The starting design was a 91-residue minibinder that sat against its target, glutaredoxin, mainly through its third and fourth helices. All structures and outcomes here were computed rather than measured, so every effect on binding is a prediction.

Target sequence: MNAEASTPKVEIYTQFGCPYCHRAVALLKDKDVDFTEYDVTMDRAKRQEMGERAPGARTVPQIFIDDKSIGGSDDLAALEREGKLDAMLGR

Starting binder sequence: SSFPFELRRAKRKLREHGFTSEQIDELAAIMRRIHRYLAKHPGSSKKGEEAYTEMTDLVLRVAEKHGLSEEQIKKIYIQLEALLYRVFDFQ

A model of the two together, with the target as the first chain:
């Protein structure tokens, strides 16, 4: 029985003026994904949260799908190119 | 267009927004550092993400030194993003 919600929880940490963040956001929008964007430019608490969720990762963007660390812009794009992103999004 | 031309344009815009010559010189030094780093790593989104993280850290240090507001910091990022898009063609 699959009574559990299949809608993915998608979160992205971004910085203002970051072209790699823009690319990642554009890909998520192209996939018609509902996602939460956390702007860490001047939000110390969110930047710390990002680092705790992805130890050793200090860069933006950082993407999480169902709390699993995906990585950055290149990592997200690679999943799409490899045809794996839709499955991760519950599709 | 070339980096020296785009840097002069960014400096002019920052002056129009009321930044001092000292602030603009410090920001220009950051941009030269970021430009040099990105030029050494063409096509590397990972190195680009690292450069943008470093740029954020450096800009925030300038902002703290000069007591800049959030609004002023966002104006800085608008000019830096525009410069880098024109120099590196992130489309």
């Amino acid at each position: 029985m699959n009574a559990e919600a299949s809608t993915p929880k998608v979160e992205i940490y971004t910085q203002f003026g970051c072209p790699y963040c823009h690319r990642a956001v554009a890909l998520l929008k192209d996939k018609d994904v509902d996602f939460t964007e956390y702007d860490v430019t001047m939000d110390r608490a969110k930047r710390q949260e990002m680092g705790e969720r992805a130890p050793g990762a200090r860069t933006v963007p950082q993407i999480f799908i169902d709390d699993k660390s995906i990585g950055g812009s290149d990592d997200l794009a690679a999943l799409e190119r490899e045809g794996k992103l839709d499955a991760m999004l519950g599709r | 267009s070339s980096f020296p031309f785009e840097l002069r344009r960014a400096k002019r815009k920052l002056r129009e927004h009321g930044f001092t010559s000292e602030q603009i010189d410090e920001l220009a030094a950051i941009m030269r550092r970021i430009h040099r780093y990105l030029a050494k790593h063409p096509g590397s989104s990972k190195k680009g993400e690292e450069a943008y993280t470093e740029m954020t850290d450096l800009v925030l240090r300038v902002a703290e030194k000069h007591g800049l507001s959030e609004e002023q910091i966002k104006k800085i990022y608008i000019q830096l993003e525009a410069l880098l898009y024109r120099v590196f063609d992130f489309q």

On binder helix 3, S45 hydrogen-bonded to target R23 and D74, and E49 lay against target Y20 and P61 while bonding to the backbone of S73. Binder Y52 covered target C18, P19 and Y20, and binder T56 bonded to target Q15. Helix 4 brought E70 and I73 against target M42, Y77 and I78 against target F16, and E81 and Y85 against target G17 and P19, respectively. From the loop beyond, binder F90 rested on target P19 and Y20.

Round 1 paired L38Y/E81Y in the binder and left predicted binding about the same. L38, on helix 2, had made no consistent contact, whereas Y38 hydrogen-bonded to target Y20. On helix 4, E81 had touched target G17 and bonded to H22; Y81 gave up that bond and spread over target G17, C18 and P19. Gains and losses may have offset each other, and neither edit was kept.

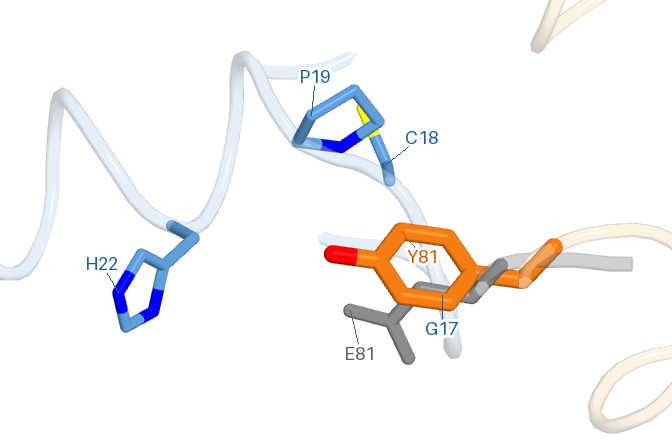
Binder edit E81Y beside target G17, C18, P19 and H22, with the old side chain in gray, the new one in orange and target residues in blue. Dashes in these pictures mark polar contacts in a single prediction; the description keeps to bonds found in a majority of the models.

Round 2 made E49Y on helix 3, which ranked far worse than the starting design. The glutamate had fitted against target Y20 and P61 and hydrogen-bonded to the S73 backbone, but the tyrosine variant could not be placed reliably. A bulky, rigid ring probably could not reproduce that fit.

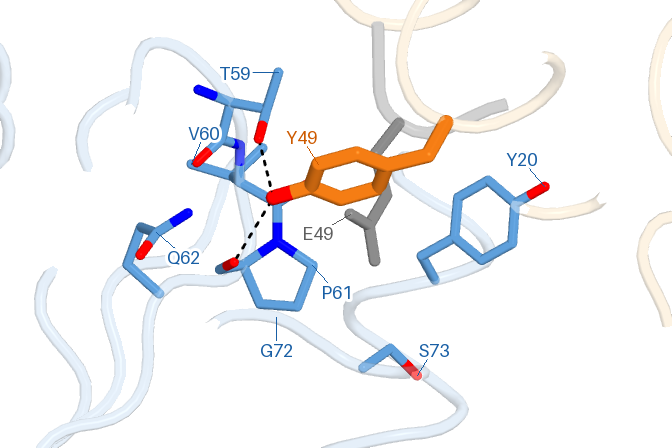
Binder edit E49Y among target Y20, V60, P61 and S73.

In round 3, E49A also came out behind the starting design in the prediction. Its position on the target was again uncertain. Alanine is unlikely to crowd its neighbours, so the result suggested that the glutamate contributed something of its own, plausibly its reach to target Y20 and P61 and its bond to the S73 backbone. E49 stayed.

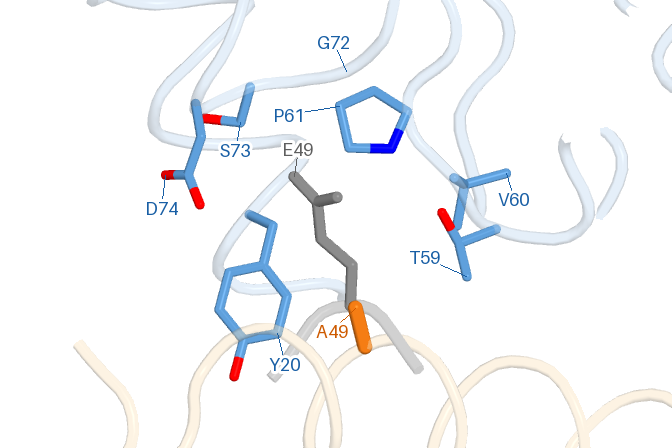
Binder edit E49A with target Y20, P61, S73 and their neighbours.

Round 4 introduced Y52D, which was predicted to impair binding severely. The tyrosine had projected from helix 3 across target C18, P19 and Y20, and the aspartate variant gave no dependable arrangement. A short, charged side chain was probably a poor match for this largely nonpolar patch. The starting design remained the best design so far.

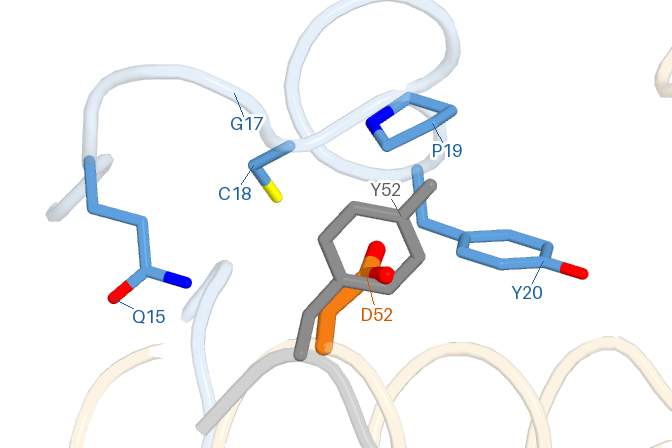
Binder edit Y52D facing target Q15, G17, C18, P19 and Y20.

Round 5 combined Y52F/K74M and ranked better than the starting design. F52 still covered target C18, P19 and Y20, extended to G17, and formed a backbone hydrogen bond with target Q15. On helix 4, K74 had only grazed target F16 and M42, whereas M74 settled against both. Elsewhere, binder T53 and Y85 gained hydrogen bonds to the target backbone at V60 and G17, respectively, and binder L60 met target M42. Both edits put a less polar side chain against a nonpolar surface, which may explain the gain, although their shares could not be separated. The pair was carried forward.

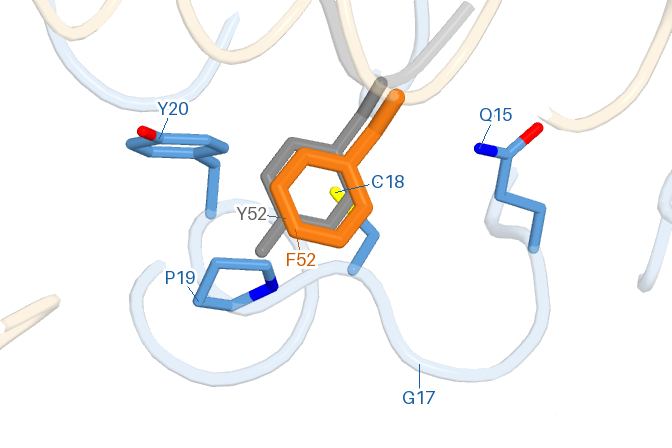
Binder edit Y52F alongside target Q15, G17, C18, P19 and Y20.

Round 6 added S45M on helix 3, and the calculation disfavored it relative to the Y52F/K74M design. Serine had touched target Y20 and hydrogen-bonded to R23 and D74. Methionine lay against all of these and target S73, but made neither bond. Binder E49 also ended up near the like charge of target D74, and target M42 exchanged its contact with binder L60 for one with Y77. Wider contact apparently did not make up for the lost polar pairing, and the edit was dropped.

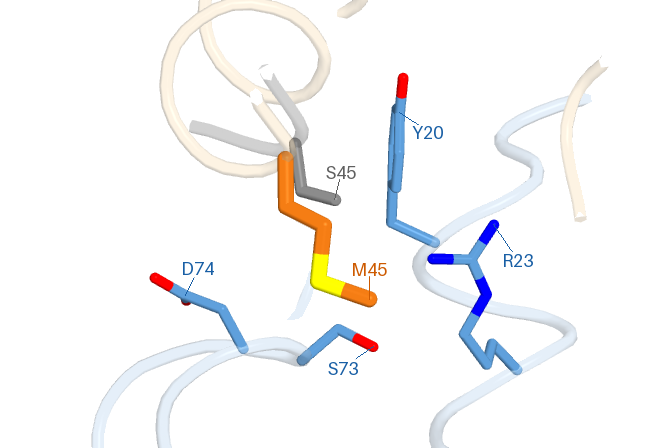
Binder edit S45M near target Y20, R23, S73 and D74.

Round 7 tested S45K/T56S, which came out far behind the best design so far in the prediction. The complex was too uncertain to show what replaced the bonds of binder S45 to target R23 and D74, or the contacts of binder T56 with target Q15 and T41. Lysine may have been too long for the site or repelled by target R23, while serine lacks the methyl group of threonine. Either edit could have been responsible, and both were discarded.

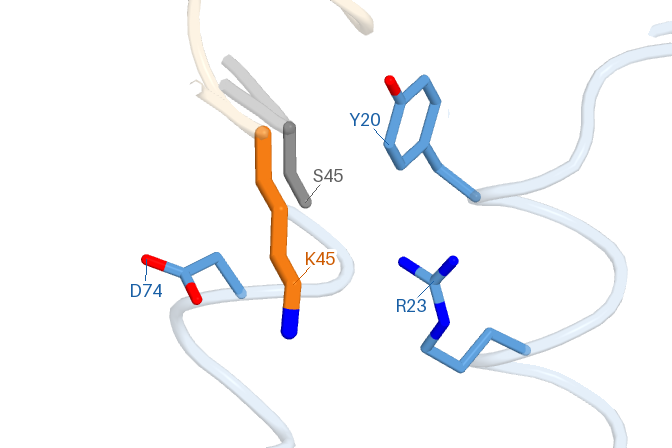
Binder edit S45K with target Y20, R23 and D74.

With F90R in round 8, the design was much less likely to bind, by the model. In the binder's terminal loop, F90 had rested on target P19 and made a backbone hydrogen bond with target R23. The variant could not be positioned with confidence. Replacing a ring that suits proline with a positive charge near target R23 was a plausible cause, and F90 was retained.

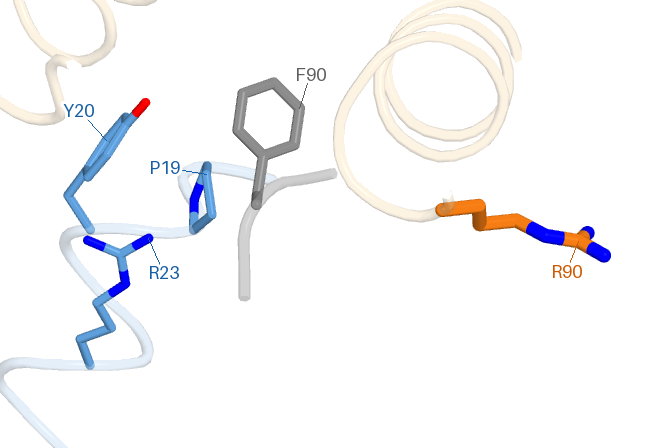
Binder edit F90R, with the variant laid onto the earlier design's pose beside target P19, Y20 and R23.

Round 9 placed G48N on helix 3 and ranked far worse than the best design so far. Glycine had only brushed target Y20, while asparagine pressed against it and formed a hydrogen bond. However, binder S45 lost its bond to target R23, and binder E49 lost both its contact with target P61 and its bond to the S73 backbone. The added side chain seemed to disturb the seating of its neighbours, so glycine stayed.

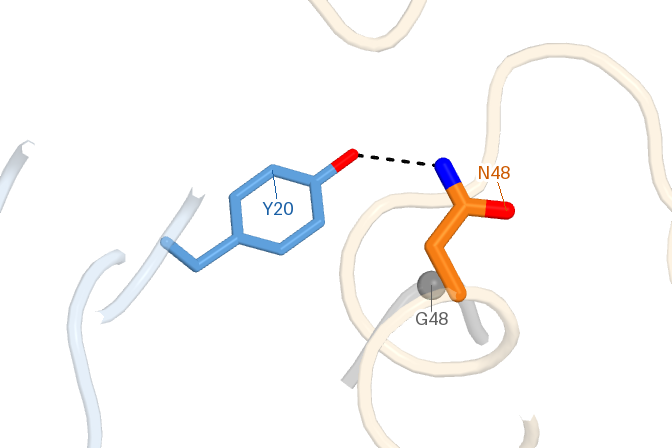
Binder edit G48N next to target Y20.

Round 10 made T56N, also on helix 3, and was predicted to improve binding greatly. Threonine had contacted target Q15 and T41, with a hydrogen bond to Q15. Asparagine stayed against Q15 but bonded to the target backbone at T41 instead, while binder Q91 lost a backbone hydrogen bond with target R23. The longer reach of the amide may have secured a firmer partner, since backbone groups generally move less than a glutamine side chain. Y52F/T56N/K74M became the best design so far.

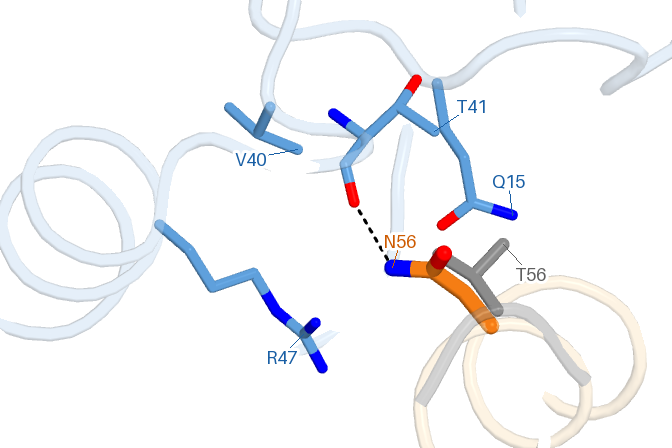
Binder edit T56N among target Q15, V40, T41 and R47.

In round 11, F52M was strongly disfavored by the calculation against that design. Methionine preserved the backbone bond with target Q15 and the contacts with C18, P19 and Y20, but no longer reached G17. Binder Y85 lost its bond to the target G17 backbone and binder E81 parted from target F16, although binder F90 gained contact with target Y20. Nonpolar character alone appeared insufficient at position 52, where a flat ring may also help seat helix 4. The edit was not kept.

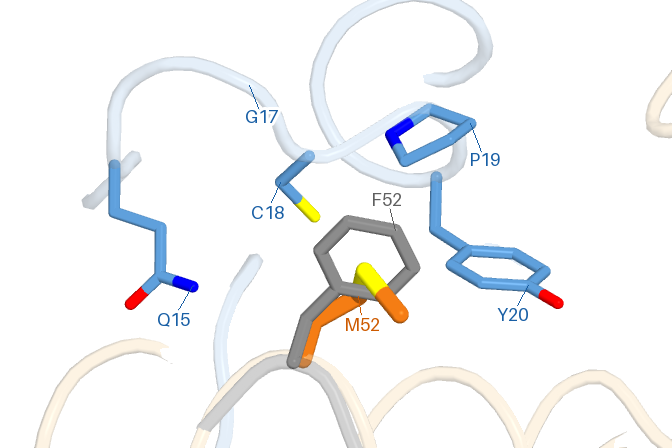
Binder edit F52M facing target Q15, G17, C18, P19 and Y20.

Round 12 brought together G48W/E49Y, and the pair ranked far worse. No trustworthy placement emerged in which to follow the light touch of binder G48 on target Y20, or the contacts of binder E49 with target Y20, P61 and S73. Adjacent large rings probably overfilled this region, in keeping with the earlier results for G48N and E49Y alone. Neither edit was carried forward.

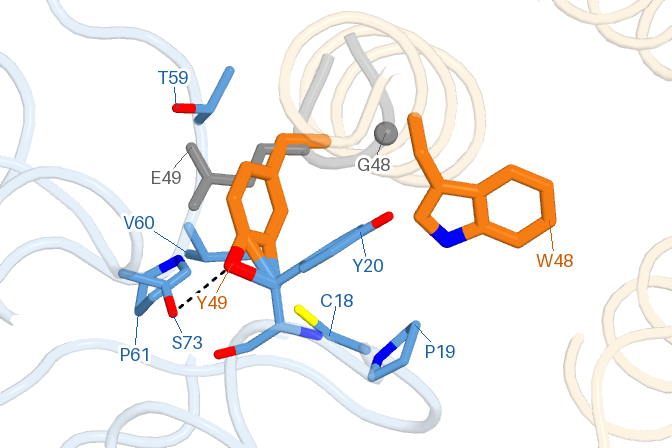
Binder edits G48W/E49Y with target P19, Y20, P61, S73 and nearby residues.

Round 13 tried S45L, which was predicted to impair binding sharply. Leucine touched target Y20 and D74 but could not form the serine's hydrogen bonds to R23 and D74. A salt bridge from binder D57 to target R58 and a backbone bond between binder Q91 and target R23 appeared without rescuing the design. As with methionine, the missing hydroxyl was the likely problem, and the edit was rejected.

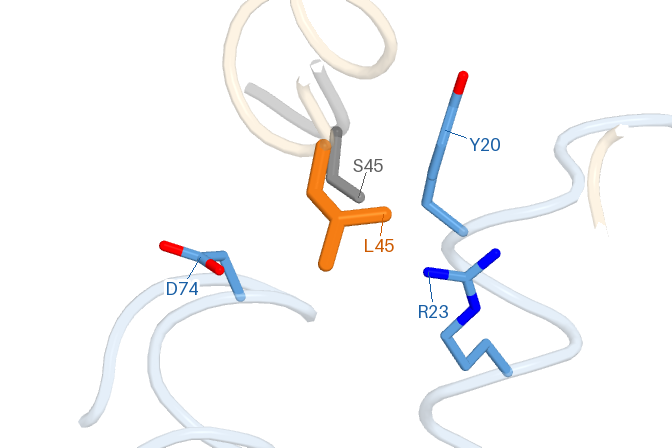
Binder edit S45L beside target Y20, R23 and D74.

Round 14 repeated F90R, now with T56N present, and it again fell far behind in the prediction. Where phenylalanine had met target P19 and R23, arginine held no lasting contact. Binder S45 gained contact with target D74 but lost its bond to R23, and binder Y85 lost its bond to the target G17 backbone. F90, which was kept, therefore seemed to steady the interface beyond its own loop.

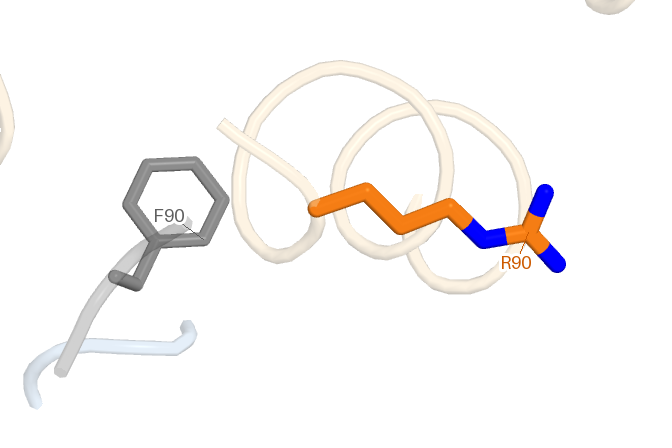
Binder edit F90R, with the old binder laid onto the new pose and no target residue close enough to be drawn.

In round 15, K46Q on helix 3 ranked about level with the best design so far. Lysine had formed a salt bridge with target D75, whereas glutamine only skimmed target D74. The bridge apparently contributed little, as is common for charge pairs exposed to water. With no gain from the edit, K46 stayed.

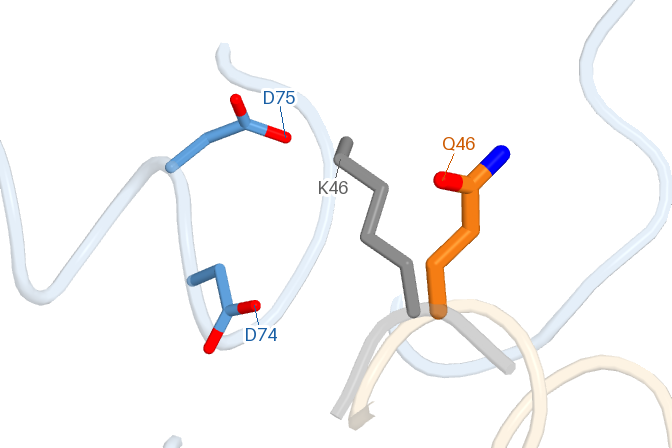
Binder edit K46Q near target D74 and D75.

Round 16 introduced Y77L on helix 4, and the calculation favored it. Tyrosine had lain against target F16 and T41, while leucine contacted only F16. The contacts did not explain the gain, though a smaller nonpolar side chain may have fitted more easily beside that ring. Y77L joined Y52F/T56N/K74M in the best design so far.

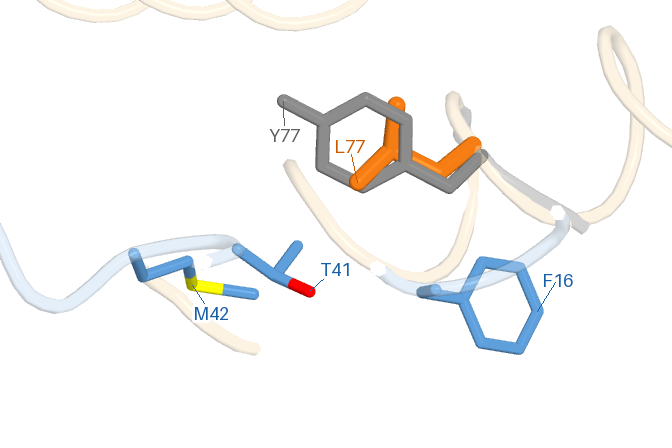
Binder edit Y77L with target F16, T41 and M42.

Round 17 applied S45T/E81V, making the design more likely to bind, by the model. Threonine kept the serine's hydrogen bonds to target R23 and D74 and its contact with Y20, and also nestled against D74. Valine touched target F16 and G17, as the glutamate by then did, but without placing a charge there. Binder E49 gained contact with target V60, and binder N56 with target T41. A closer fit around a preserved hydroxyl, the removal of a charge, or both could account for the result. Both edits were kept.

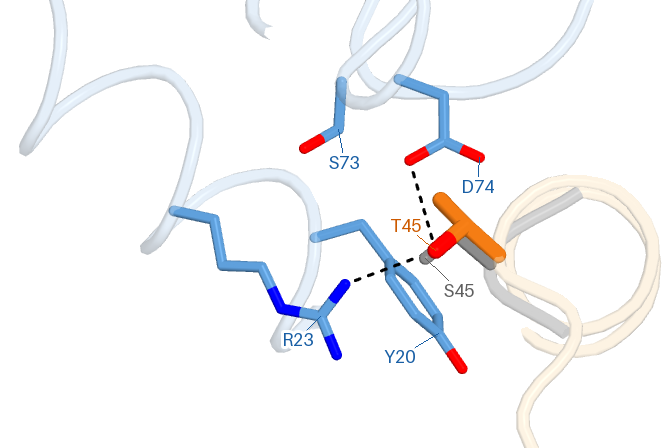
Binder edit S45T among target Y20, R23, S73 and D74.

The best design overall carried S45T/Y52F/T56N/K74M/Y77L/E81V. It ranked far better than the starting design, and its interface was predicted with confidence.

Final binder sequence: SSFPFELRRAKRKLREHGFTSEQIDELAAIMRRIHRYLAKHPGSTKKGEEAFTEMNDLVLRVAEKHGLSEEQIMKILIQLVALLYRVFDFQ

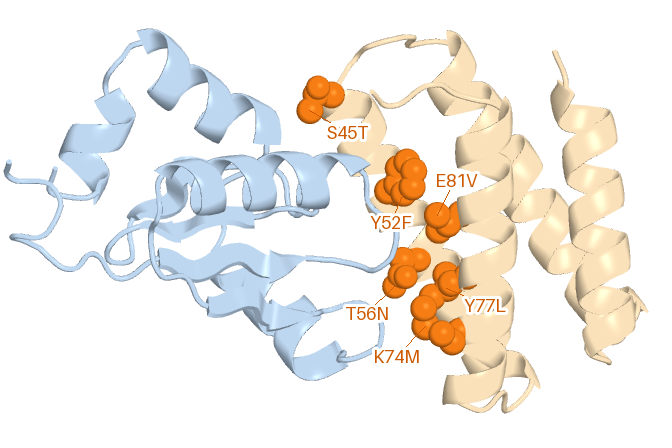
The whole final complex, with the target in pale blue, the binder in pale orange and side chains that differ from the start as orange spheres.

Against this target, the predictions favored a close polar fit along binder helix 3: a small hydroxyl-bearing side chain at 45 for target R23 and D74, glycine at 48 beside target Y20, and glutamate at 49 for the target S73 backbone. Asparagine at 56, bonded to the target T41 backbone, gave the largest predicted gain from a single edit. Around target P19, the calculation favored aromatic rings at binder positions 52 and 90. Facing target F16 and its neighbours, it preferred moderately sized nonpolar side chains on helix 4, namely M74, L77 and V81, although only L77 was tested alone.

The predictions disfavored larger side chains without a hydroxyl at binder position 45, added bulk at 48, alanine or tyrosine at 49, and loss of the ring at 52 or 90. They were largely indifferent to the salt bridge at 46, and they did not reward new contacts that came at the expense of the hydrogen bonds made by binder positions 45 and 49.